# Reading an antibody interface on a bacterial Sigma 54 modulation protein / S30EA ribosomal protein

Target, the Sigma 54 modulation protein / S30EA ribosomal protein: MQVSFVQRQFNASDELKKLIEDKAERRFGHLLPDDSEIRVLLATEKAKTVFEVSVTTWGEIFKSQETTADLYPIIDVVFEKVERQIQKKKDMFQERRTGGRR

Starting antibody Fv, heavy chain and light chain, each numbered sequentially from its first residue: VH: QVQLQESGPGLVKPSETLSVTCTVSGGPVIDPFISLGWIRQPPGKGLEWIGSIGSSGRPYYNPSLKSRVTISVDTSKNQFSLKLSSVTAADTAVYYCARKDFKFGSSPDDGPTTFISHWGQGTLVTVSS VL: DIQMTQSPSTLSASVGDSVTITCRASQSISSRLAWYQQKPGKAPKLLIYKASNLQSGVPSRFSGSGSGTEFTLTISSLQPDDFATYYCQQGYRFPYTFGQGTKLEIK

Folding the sequences together gives this model.
């Protein structure tokens, strides 16, 4: 699983990047293949931060974005929204394998 | 039942490219629940992860080898391949192809991070002048 | 990288004995540990996944336990077929490293 950062008018500290990388591993490491991609967008737009997490896996993209005056409380919210999308897709795959018609 | 069979050159000269192909039968090379990979074992020594490739088609390499490694998939032949460039005697090993089947966990701590469920028989590649 | 250390490196035992092999991780890996068996000239075979789950087709005399940093493989009532080399592997963080191996030899 690879995490990449896209920063636009935003200079993330190494500590912030490590925090985000550790959350991605904790949240997604049990759900995703090794070759999954995680793209994190950090951008400043006026007085607010744009924070987006995009996960590319299974030939699909799962993402959520928030714009906030206070980044740190929103990090978990964005990760949770993406995790819910991935979990829903995982459940659909498991239904196919256990309830297969062939 | 899934079977994996390696084929390779047996002998490769130093500085050249080592190439091994894995043919998969009884199952696909692209599936959301599968990852395919390469493991090597120098004679009389332990196991080393080389890299893997999943349904996205993007390979994931051990950093110790990353600049020399290419893993690719040929769906028309149901095969996947390893190329390792600029080889030395240290690259002499048995090369195993491997299939990882994901078993999803119920919580973050359970981990569906797969473990190798199927191995090929292995093919020895010797690097010698 | 997460280092995996097995002990002992070599273990001698008799048929009918029970043995335990230990694997220690350099940091917590939760329960993301596998055990493999390898016989000379053969590919490794998966025995245990997620620390304690027995792979299909593996005899019930094999069992695994542990979480965090310390893990054990136990083989009760050893059979002649069980004399082999055993490897642990962490599946927590890439690169997914292996222990150095434990050779189980007949006494």
């Amino acid at each position: 699983m690879q995490v990449s950062f896209v920063q636009r008018q935003f200079n993330a500290s190494d500590e912030l990047k490590k925090l985000i990388e550790d959350k991605a591993e904790r949240r997604f490491g049990h759900l995703l293949p090794d070759d999954s991609e995680i793209r994190v967008l950090l951008a400043t737009e006026k007085a607010k931060t744009v924070f987006e997490v995009s996960v590319t896996t299974w030939g699909e993209i799962f993402k959520s974005q928030e714009t906030t005056a206070d980044l740190y409380p929103i990090i978990d919210v964005v990760f949770e929204k993406v995790e819910r999308q991935i979990q829903k897709k995982k459940d659909m795959f498991q239904e196919r394998r256990t309830g297969g018609r062939r | 039942q899934v079977q994996l069979q390696e084929s390779g050159p047996g002998l490769v000269k130093p500085s050249e490219t080592l190439s091994v192909t894995c043919t998969v039968s009884g199952g696909p090379v692209i599936d959301p629940f599968i990852s395919l990979g390469w493991i090597r074992q120098p004679p009389g020594k332990g196991l080393e992860w080389i890299g893997s490739i999943g349904s996205s088609g993007r390979p994931y390499y051990n950093p110790s080898l990353k600049s020399r490694v290419t893993i690719s998939v040929d769906t028309s032949k149901n095969q996947f391949s390893l190329k390792l460039s600029s080889v030395t005697a240290a690259d002499t090993a048995v090369y195993y192809c491997a299939r990882k089947d994901f078993k999803f966990g119920s919580s973050p701590d359970d981990g569906p991070t797969t473990f190798i469920s199927h191995w090929g028989q292995g093919t020895l590649v010797t690097v010698s002048s | 990288d997460i280092q995996m250390t097995q002990s002992p490196s070599t273990l001698s035992a008799s048929v009918g004995d029970s043995v335990t092999i230990t694997c220690r991780a350099s940091q917590s890996i939760s329960s993301r540990l596998a055990w493999y068996q390898q016989k000379p000239g053969k590919a490794p075979k998966l025995l245990i996944y997620k620390a304690s789950n027995l792979q299909s087709g593996v005899p019930s005399r094999f069992s695994g336990s542990g979480s965090g940093t310390e893990f054990t493989l136990t083989i009760s009532s050893l059979q002649p077929d069980d004399f082999a080399t055993y490897y642990c592997q962490q599946g927590y963080r890439f690169p997914y490293t292996f222990g150095q191996g434990t050779k189980l030899e007949i006494k």

Structures and outcomes here are all computed, not measured: calculation alone decides whether a change is said to raise, lower or preserve binding.

## CDR-H1 and CDR-L3

What happens when heavy-chain p.Pro32Trp/p.Phe33Glu in CDR-H1 is combined with light-chain p.Tyr92Thr in CDR-L3? The first swap adds a large aromatic, the second trades an aromatic for an acid, and the third removes a ring.

Result: the mutant is predicted to bind more weakly than the parent sequence, which is unchanged. Neither antibody has a model reliable enough to assign contacts, so the structures cannot say which substitution matters.

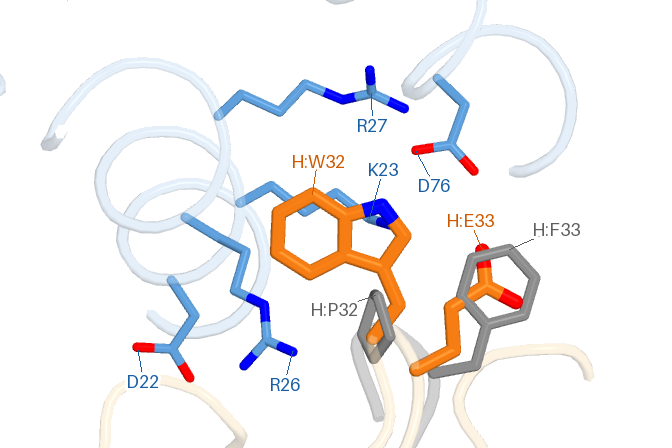
Close-up of heavy-chain p.Pro32Trp/p.Phe33Glu near target Asp22, Lys23, Arg26, Arg27 and Asp76, with old side chains gray, new ones orange, target residues blue, and the old binder laid onto the new pose. The close-ups each come from a single predicted structure, whose polar contacts are dashed; the text follows the consensus of the predictions, so the two can differ.

Does light-chain p.Arg93Asn, a single substitution in CDR-L3, help or hurt? It exchanges a long, positively charged side chain for a shorter, neutral one.

Result: it is predicted to be deleterious, and the parent sequence stays. The substitution stands alone, so the loss belongs to it. Missing positive charge is a possible reason, but no dependable contacts are available to test that.

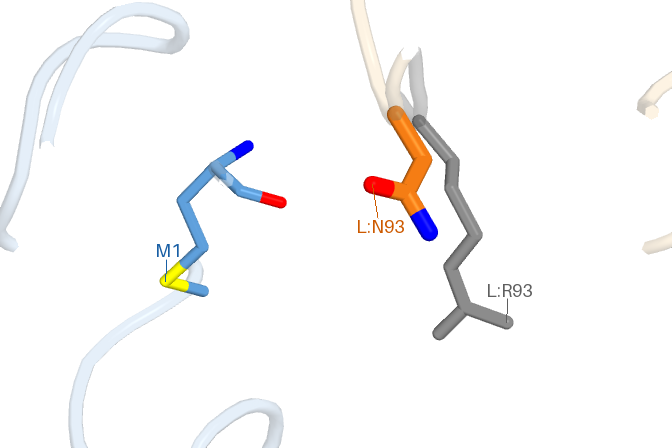
Close-up of light-chain p.Arg93Asn near target Met1, with the old binder laid onto the new pose.

## CDR-H2, CDR-H3 and CDR-L1

How does the antibody respond to heavy-chain p.Arg58Tyr/p.Asp109Trp, in CDR-H2 and CDR-H3, together with light-chain p.Arg32Leu in CDR-L1? All three replace a charged side chain with an uncharged one.

Result: the modelled interaction gets weaker, and nothing is carried forward. Lost charge is a plausible common thread, but the placement on the target is still too uncertain to show which charge, if any, is responsible.

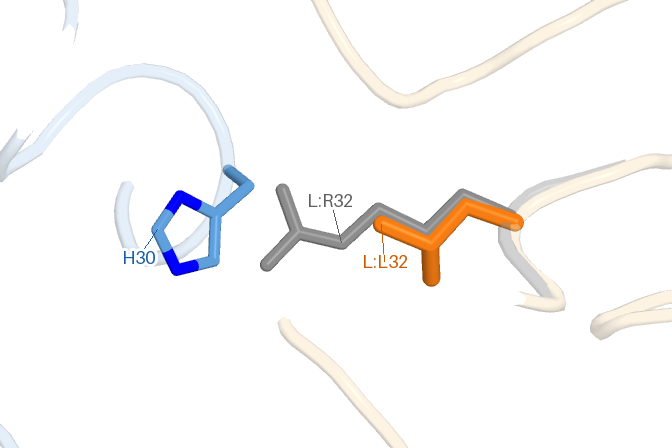
Close-up of light-chain p.Arg32Leu near target His30, with the old binder laid onto the new pose.

Can heavy-chain p.Pro32Phe/p.Ser107Asn/p.Pro108Asn improve matters? CDR-H1 gains an aromatic ring, while CDR-H3 gains two polar amides.

Result: this mutant is expected to hurt binding, so the parent sequence remains. The contacts are unresolved before and after, and the three effects cannot be separated.

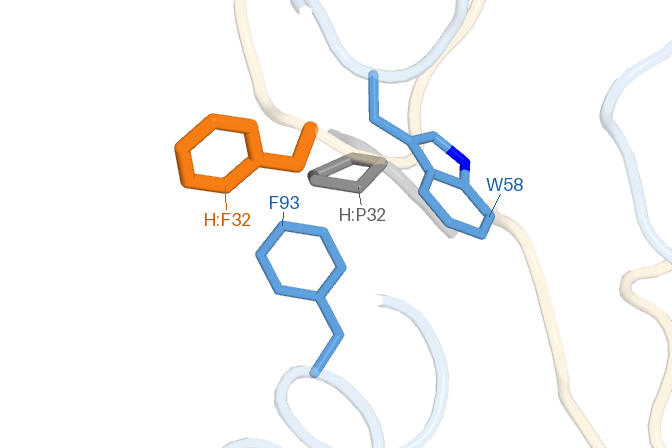
Close-up of heavy-chain p.Pro32Phe near target Trp58 and Phe93.

## CDR-L3 with the heavy-chain loops

What does light-chain p.Tyr92Met do on its own in CDR-L3? A flexible, nonpolar side chain takes the place of an aromatic one with a hydroxyl.

Result: the substitution is predicted to be neutral, and it is not adopted. Without a trustworthy interface model, the contacts offer no explanation.

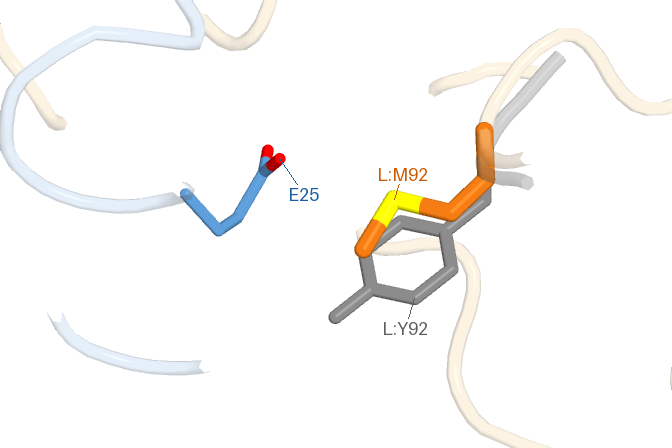
Close-up of light-chain p.Tyr92Met near target Glu25, with the old binder laid onto the new pose.

What if the same light-chain p.Tyr92Met joins heavy-chain p.Phe33Leu/p.Pro112Ser, in CDR-H1 and CDR-H3?

Result: the trio is predicted to be beneficial and becomes the new parent sequence. A usable interface now appears in the model. Heavy-chain Leu33 rests against target Phe93. Heavy-chain Ser112 pairs backbone to backbone with target Gly29, its side chain hydrogen-bonds to the backbones of target Gly29 and Leu32, and it also lies against target His30. Light-chain Met92 makes only slight contact with target Met1 and Glu25. Serine's small polar side chain may suit this spot, though the heavy-chain substitutions are not separated.

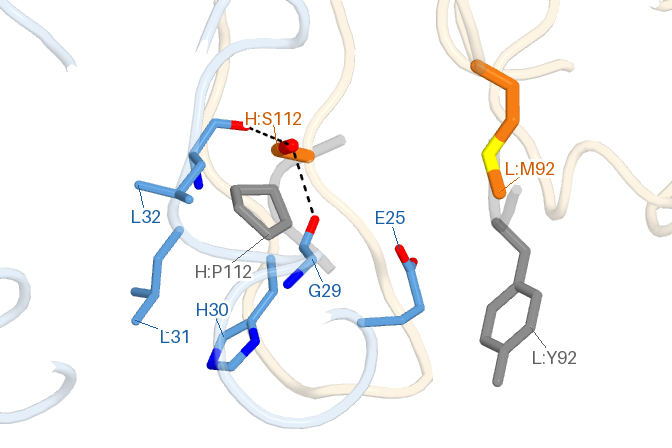
Close-up of heavy-chain p.Pro112Ser and light-chain p.Tyr92Met near target Glu25, Gly29, His30, Leu31 and Leu32.

Now consider heavy-chain p.Ser35Arg/p.Ser107Asp with light-chain p.Phe94Tyr. Do a basic residue in CDR-H1, an acidic one in CDR-H3 and an added hydroxyl in CDR-L3 strengthen the interface?

Result: the mutant is predicted to be strongly damaging, and the parent sequence is kept. In the parent, heavy-chain Ser35 grazes target Asp35, heavy-chain Ser107 sits at the edge of target His30, and light-chain Phe94 covers target Asp34 and Asp35. The mutant yields no dependable contacts. Two new charges and a much larger residue 35 may disrupt the fit, but the culprit is not isolated.

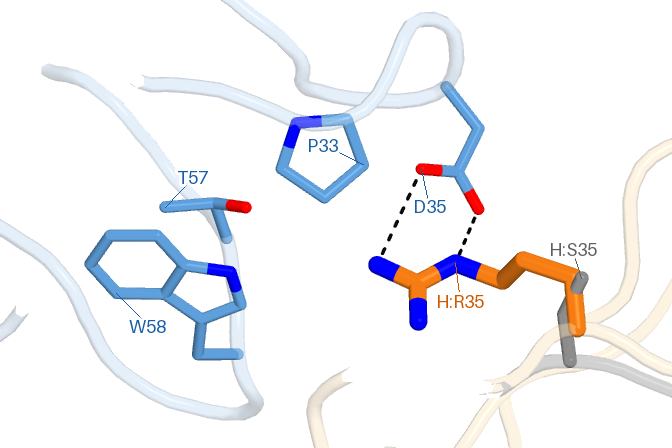
Close-up of heavy-chain p.Ser35Arg near target Pro33, Asp35, Thr57 and Trp58.

Is the hydroxyl of heavy-chain Ser107 needed? The single substitution p.Ser107Ala in CDR-H3 removes it and little else.

Result: it is predicted to bind more weakly, so Ser107 stays. The serine has only a marginal contact with target His30, and the mutant's pose is not reliable. Those contacts do not account for the loss.

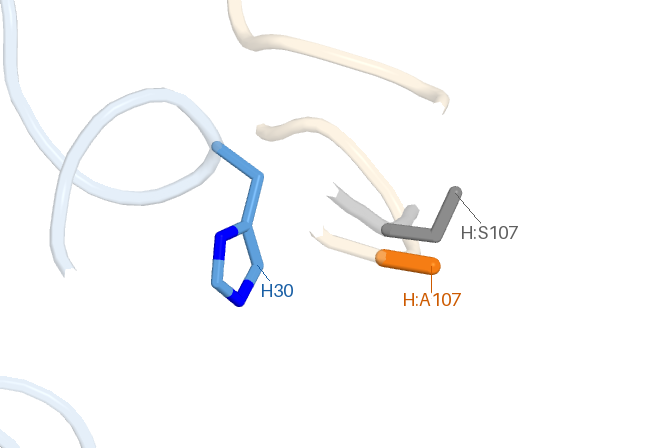
Close-up of heavy-chain p.Ser107Ala near target His30.

## CDR-H2 and CDR-H3

What follows from heavy-chain p.Tyr60Asp/p.Phe102Trp/p.Ser112Val, one substitution in CDR-H2 and two in CDR-H3?

Result: a large predicted loss, with the parent sequence retained. Heavy-chain Tyr60 normally lies along target Asp35 and Glu37, hydrogen-bonding to the backbone of Asp35 and to Glu37. Heavy-chain Phe102 covers target Leu32 and Pro33, and Ser112 holds target Gly29 and Leu32. None of this is dependably modelled in the mutant. Valine has no polar side-chain group to replace serine's hydrogen bonds, a likely contributor among three changes.

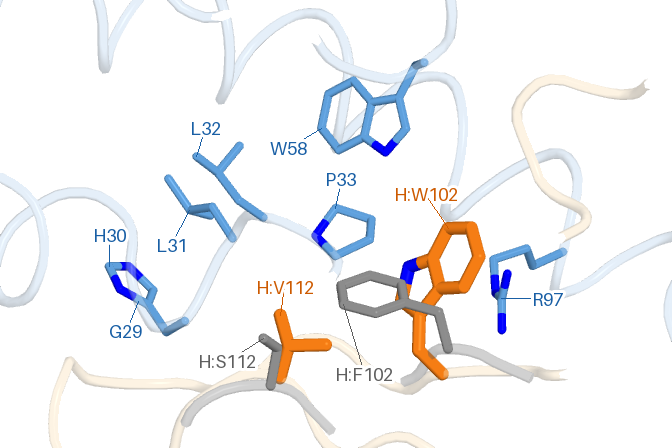
Close-up of heavy-chain p.Phe102Trp/p.Ser112Val near target Gly29, His30, Leu31, Leu32, Pro33, Trp58 and Arg97.

Would heavy-chain p.Phe102Gln/p.Thr114Glu in CDR-H3, plus light-chain p.Gly91Leu in CDR-L3, shift the balance?

Result: the combination is predicted to be tolerated, with no real change, and the parent sequence is not replaced. Gln102 keeps contact with target Pro33 and gains hydrogen bonds to target Trp58 and the backbone of Leu31. Glu114 leaves target Asp34, which Thr114 had hydrogen-bonded, for Pro33. Light-chain Leu91 finds no lasting partner. Elsewhere, heavy-chain Ser55 gains a hydrogen bond to the backbone of target Gly59, while heavy-chain Gly105 loses its backbone pairing with target His30. Gains and losses may roughly cancel.

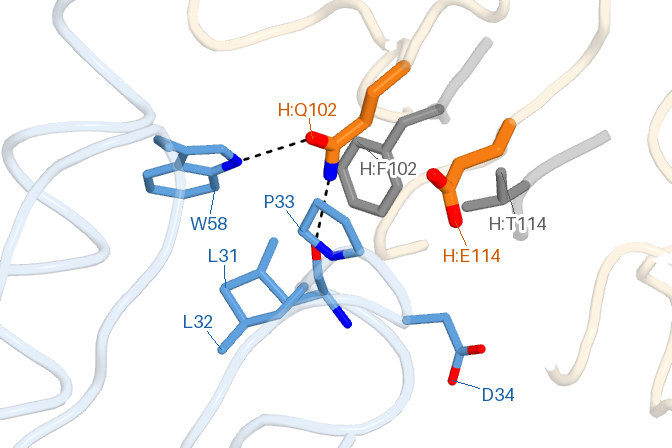
Close-up of heavy-chain p.Phe102Gln/p.Thr114Glu near target Leu31, Leu32, Pro33, Asp34 and Trp58.

Can CDR-H2 take heavy-chain p.Gly54Lys/p.Ser56Asn/p.Arg58Lys? The first adds a positive charge, and the last keeps one.

Result: the modelled interaction gets weaker, and the parent sequence holds. There, heavy-chain Arg58 forms a salt bridge with target Glu37, while Gly54 and Ser56 sit lightly beside target Asp35 and Gly59. Lysine retains arginine's charge, so charge alone does not explain the loss, and the mutant has no firm pose to consult.

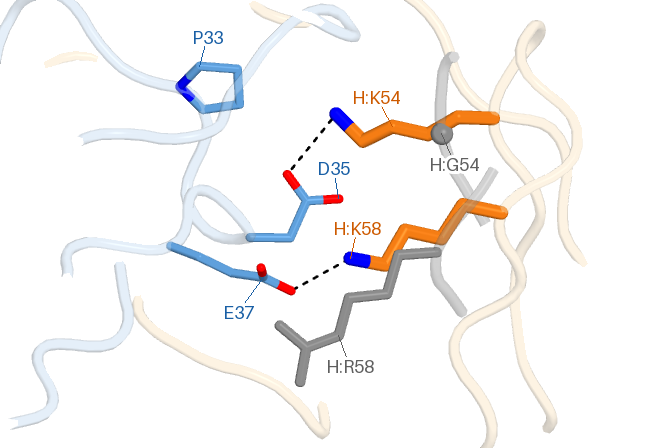
Close-up of heavy-chain p.Gly54Lys/p.Arg58Lys near target Pro33, Asp35 and Glu37.

How do heavy-chain p.Leu33Ile/p.Phe104Leu/p.Gly105Asp, spanning CDR-H1 and CDR-H3, compare with the parent?

Result: this mutant is predicted to be far more weakly bound, and none of it is kept. The parent's Phe104 reaches target Leu31, Trp58, Lys90 and Phe93, Leu33 touches target Phe93, and Gly105 pairs with the backbone of target His30. Replacing Phe104 with leucine gives up an aromatic ring in a largely nonpolar pocket, which may be costly. The other two changes could matter as well.

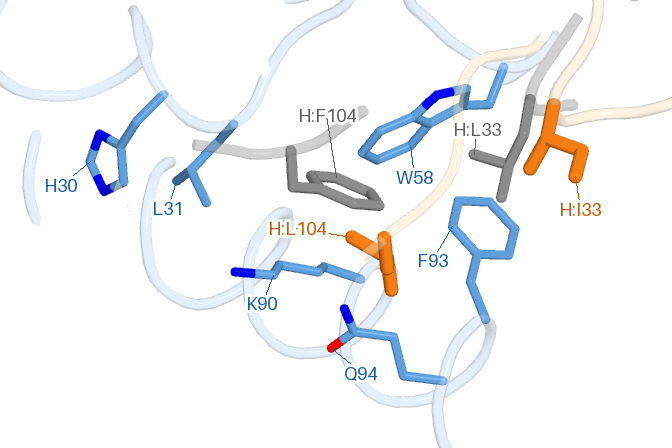
Close-up of heavy-chain p.Leu33Ile/p.Phe104Leu near target His30, Leu31, Trp58, Lys90, Phe93 and Gln94, with the variant laid onto the earlier design's pose.

What becomes of heavy-chain p.Pro32Gly/p.Tyr60Arg/p.Phe102Tyr, with one substitution in each heavy-chain loop?

Result: it is predicted to be severely deleterious, leaving the parent sequence in place. Heavy-chain Pro32 lies against target Trp58 and Phe93, Tyr60 engages Asp35 and Glu37, and Phe102 covers Leu32 and Pro33. Glycine has no side chain to fill proline's place, one possible cause. Since Phe102Tyr merely adds a hydroxyl, the trio warns against judging a mutant by its mildest change.

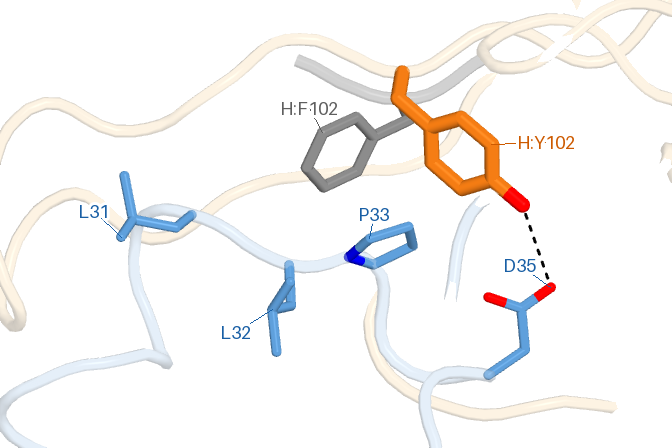
Close-up of heavy-chain p.Phe102Tyr near target Leu31, Leu32, Pro33 and Asp35.

## CDR-H3 and its neighbours

Does heavy-chain p.Gly111Ser, alone in CDR-H3, alter the interface? It adds a small polar side chain next to Ser112.

Result: the substitution is predicted to be advantageous and defines the new parent sequence. Because it is alone, the gain is its own. Yet residue 111 grazes target Gly29 and His30 equally lightly before and after, so the listed contacts do not explain the improvement.

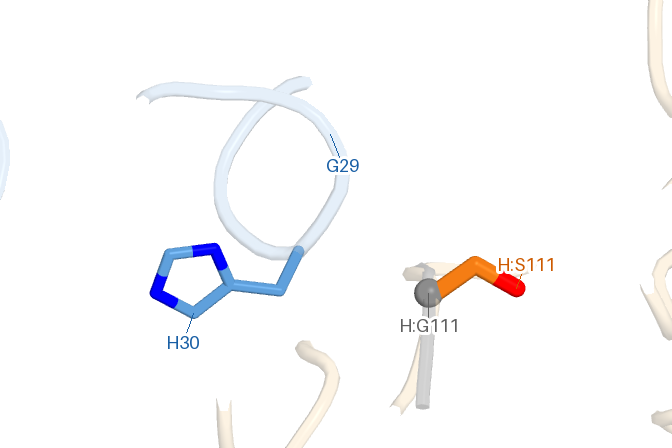
Close-up of heavy-chain p.Gly111Ser near target Gly29 and His30.

Can heavy-chain p.Ser55Tyr/p.Phe102Trp/p.Phe104Ala redistribute aromatic contact between CDR-H2 and CDR-H3?

Result: the mutant is expected to hurt binding badly, and the parent sequence survives. Tyr55 does settle against target Trp58, and Trp102 covers Leu32, Pro33 and Lys90. Ala104, however, has no lasting contact, and the whole pose shifts. Heavy-chain Lys100 and Asp101 gain salt bridges with target Asp34 and Arg97, while Asp109 loses one with Arg26 and Gly105 loses its pairing with His30. The missing Phe104 ring may outweigh the gains, but the changes are entangled.

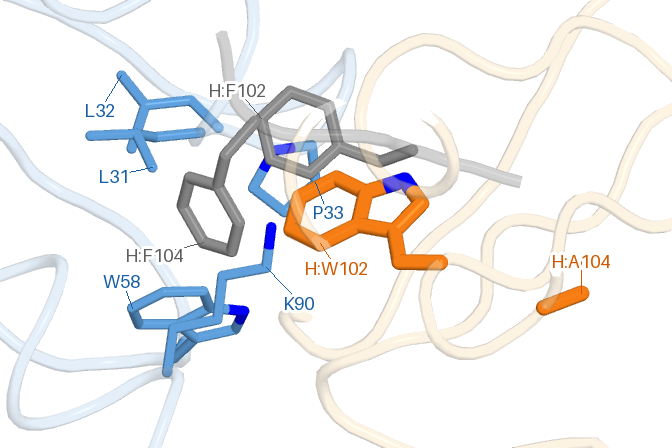
Close-up of heavy-chain p.Phe102Trp/p.Phe104Ala near target Leu31, Leu32, Pro33, Trp58 and Lys90, with the old binder laid onto the new pose.

What about heavy-chain p.Ser107Ala in CDR-H3 with light-chain p.Phe94Tyr/p.Tyr96Thr in CDR-L3? The first two have appeared before, in other settings.

Result: the combination is predicted to bind more tightly and becomes the parent sequence. Ala107 still only skims target His30, and light-chain Tyr94 covers Asp34 and Asp35 as Phe94 did. Thr96 gives up Tyr96's hydrogen bond to Asp34. Meanwhile, heavy-chain Lys100 gains a salt bridge with Asp34 and light-chain Ser30 a hydrogen bond to target Glu25, whereas heavy-chain Asp109 loses its salt bridge with Arg26. The new polar contacts may compensate, but no single substitution earns the credit.

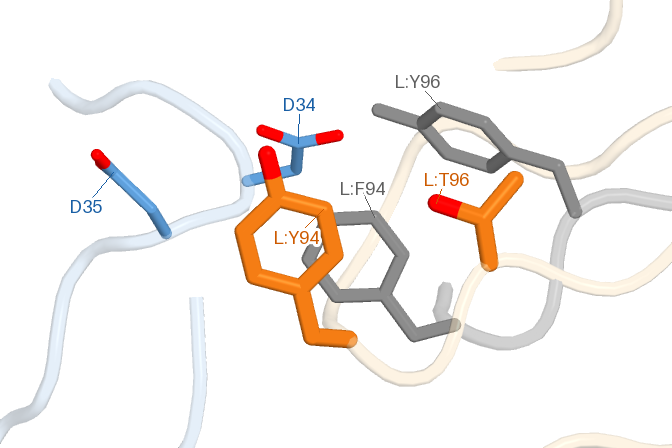
Close-up of light-chain p.Phe94Tyr/p.Tyr96Thr near target Asp34 and Asp35.

And heavy-chain p.Arg58Asn/p.Phe104Gln/p.Ser112Met, spread over CDR-H2 and CDR-H3?

Result: a severe predicted loss, so the parent sequence stands. It has Arg58 bridged to target Glu37, Phe104 among Leu31, Trp58, Lys90 and Phe93, and Ser112 bound to Gly29 and Leu32. The mutant's contacts are not reliably resolved. Neutral asparagine cannot form arginine's salt bridge, which may contribute alongside the other two changes.

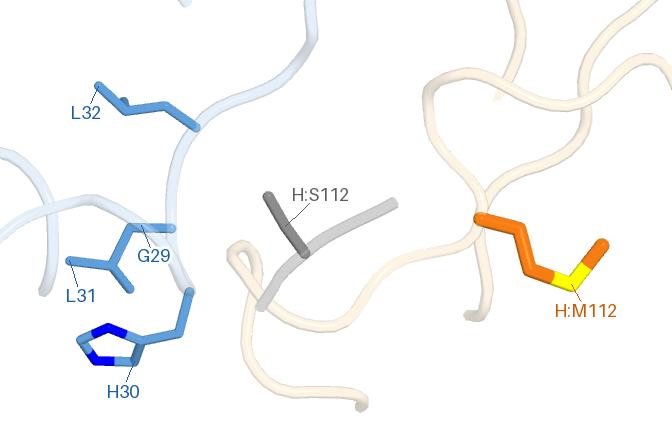
Close-up of heavy-chain p.Ser112Met near target Gly29, His30, Leu31 and Leu32, with the variant laid onto the earlier design's pose.

## The final interface

The overall best is the mutant that added heavy-chain p.Ser107Ala and light-chain p.Phe94Tyr/p.Tyr96Thr. It also carries heavy-chain p.Phe33Leu/p.Gly111Ser/p.Pro112Ser and light-chain p.Tyr92Met. It is predicted to bind far more tightly than the starting antibody, through a confidently modelled interface.

Final antibody Fv, heavy chain and light chain: VH: QVQLQESGPGLVKPSETLSVTCTVSGGPVIDPLISLGWIRQPPGKGLEWIGSIGSSGRPYYNPSLKSRVTISVDTSKNQFSLKLSSVTAADTAVYYCARKDFKFGSAPDDSSTTFISHWGQGTLVTVSS VL: DIQMTQSPSTLSASVGDSVTITCRASQSISSRLAWYQQKPGKAPKLLIYKASNLQSGVPSRFSGSGSGTEFTLTISSLQPDDFATYYCQQGMRYPTTFGQGTKLEIK

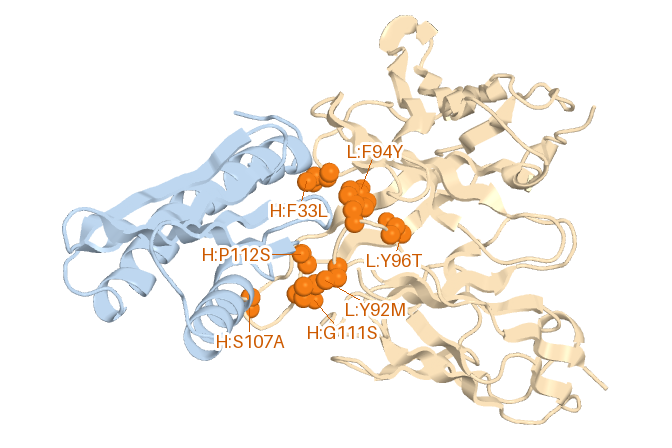
The whole final complex, with the target pale blue, the binder pale orange, and side chains that differ from the start shown as orange spheres.

## What this target wants from a binder

The predictions favor an aromatic anchor at heavy-chain 104, among target Leu31, Trp58, Lys90 and Phe93. Leucine, alanine and glutamine there all occur in badly weakened mutants, though never alone. Phenylalanine also serves at heavy-chain 102, against Leu32 and Pro33. Glutamine appears in a neutral combination, while tryptophan and tyrosine appear only in poor ones. Nearby, heavy-chain Pro32 and Leu33 meet Phe93, and every tested replacement of either retained residue accompanies a loss.

At heavy-chain 112, the predictions favor small, polar serine, which holds the backbones of target Gly29 and Leu32. Bulky, nonpolar valine and methionine are best avoided, with the caution that both arrived in combinations. Serine at 111 has the clearest support, having helped alone.

The target's acidic residues favor positive or hydrogen-bonding partners: heavy-chain Arg58 for Glu37, Tyr60 for Asp35, Lys100 for Asp34, and light-chain Arg32 for Glu25. Lys100 was never varied, and the others changed only in combinations. Light-chain Arg93, beside target Met1, is better supported, since its replacement by asparagine alone was harmful.

Finally, context matters. Heavy-chain Ser107Ala hurts alone but belongs to a later, better combination, and light-chain Phe94Tyr appears in both a poor mutant and the best one. The predictions favor retesting such substitutions when their surroundings change.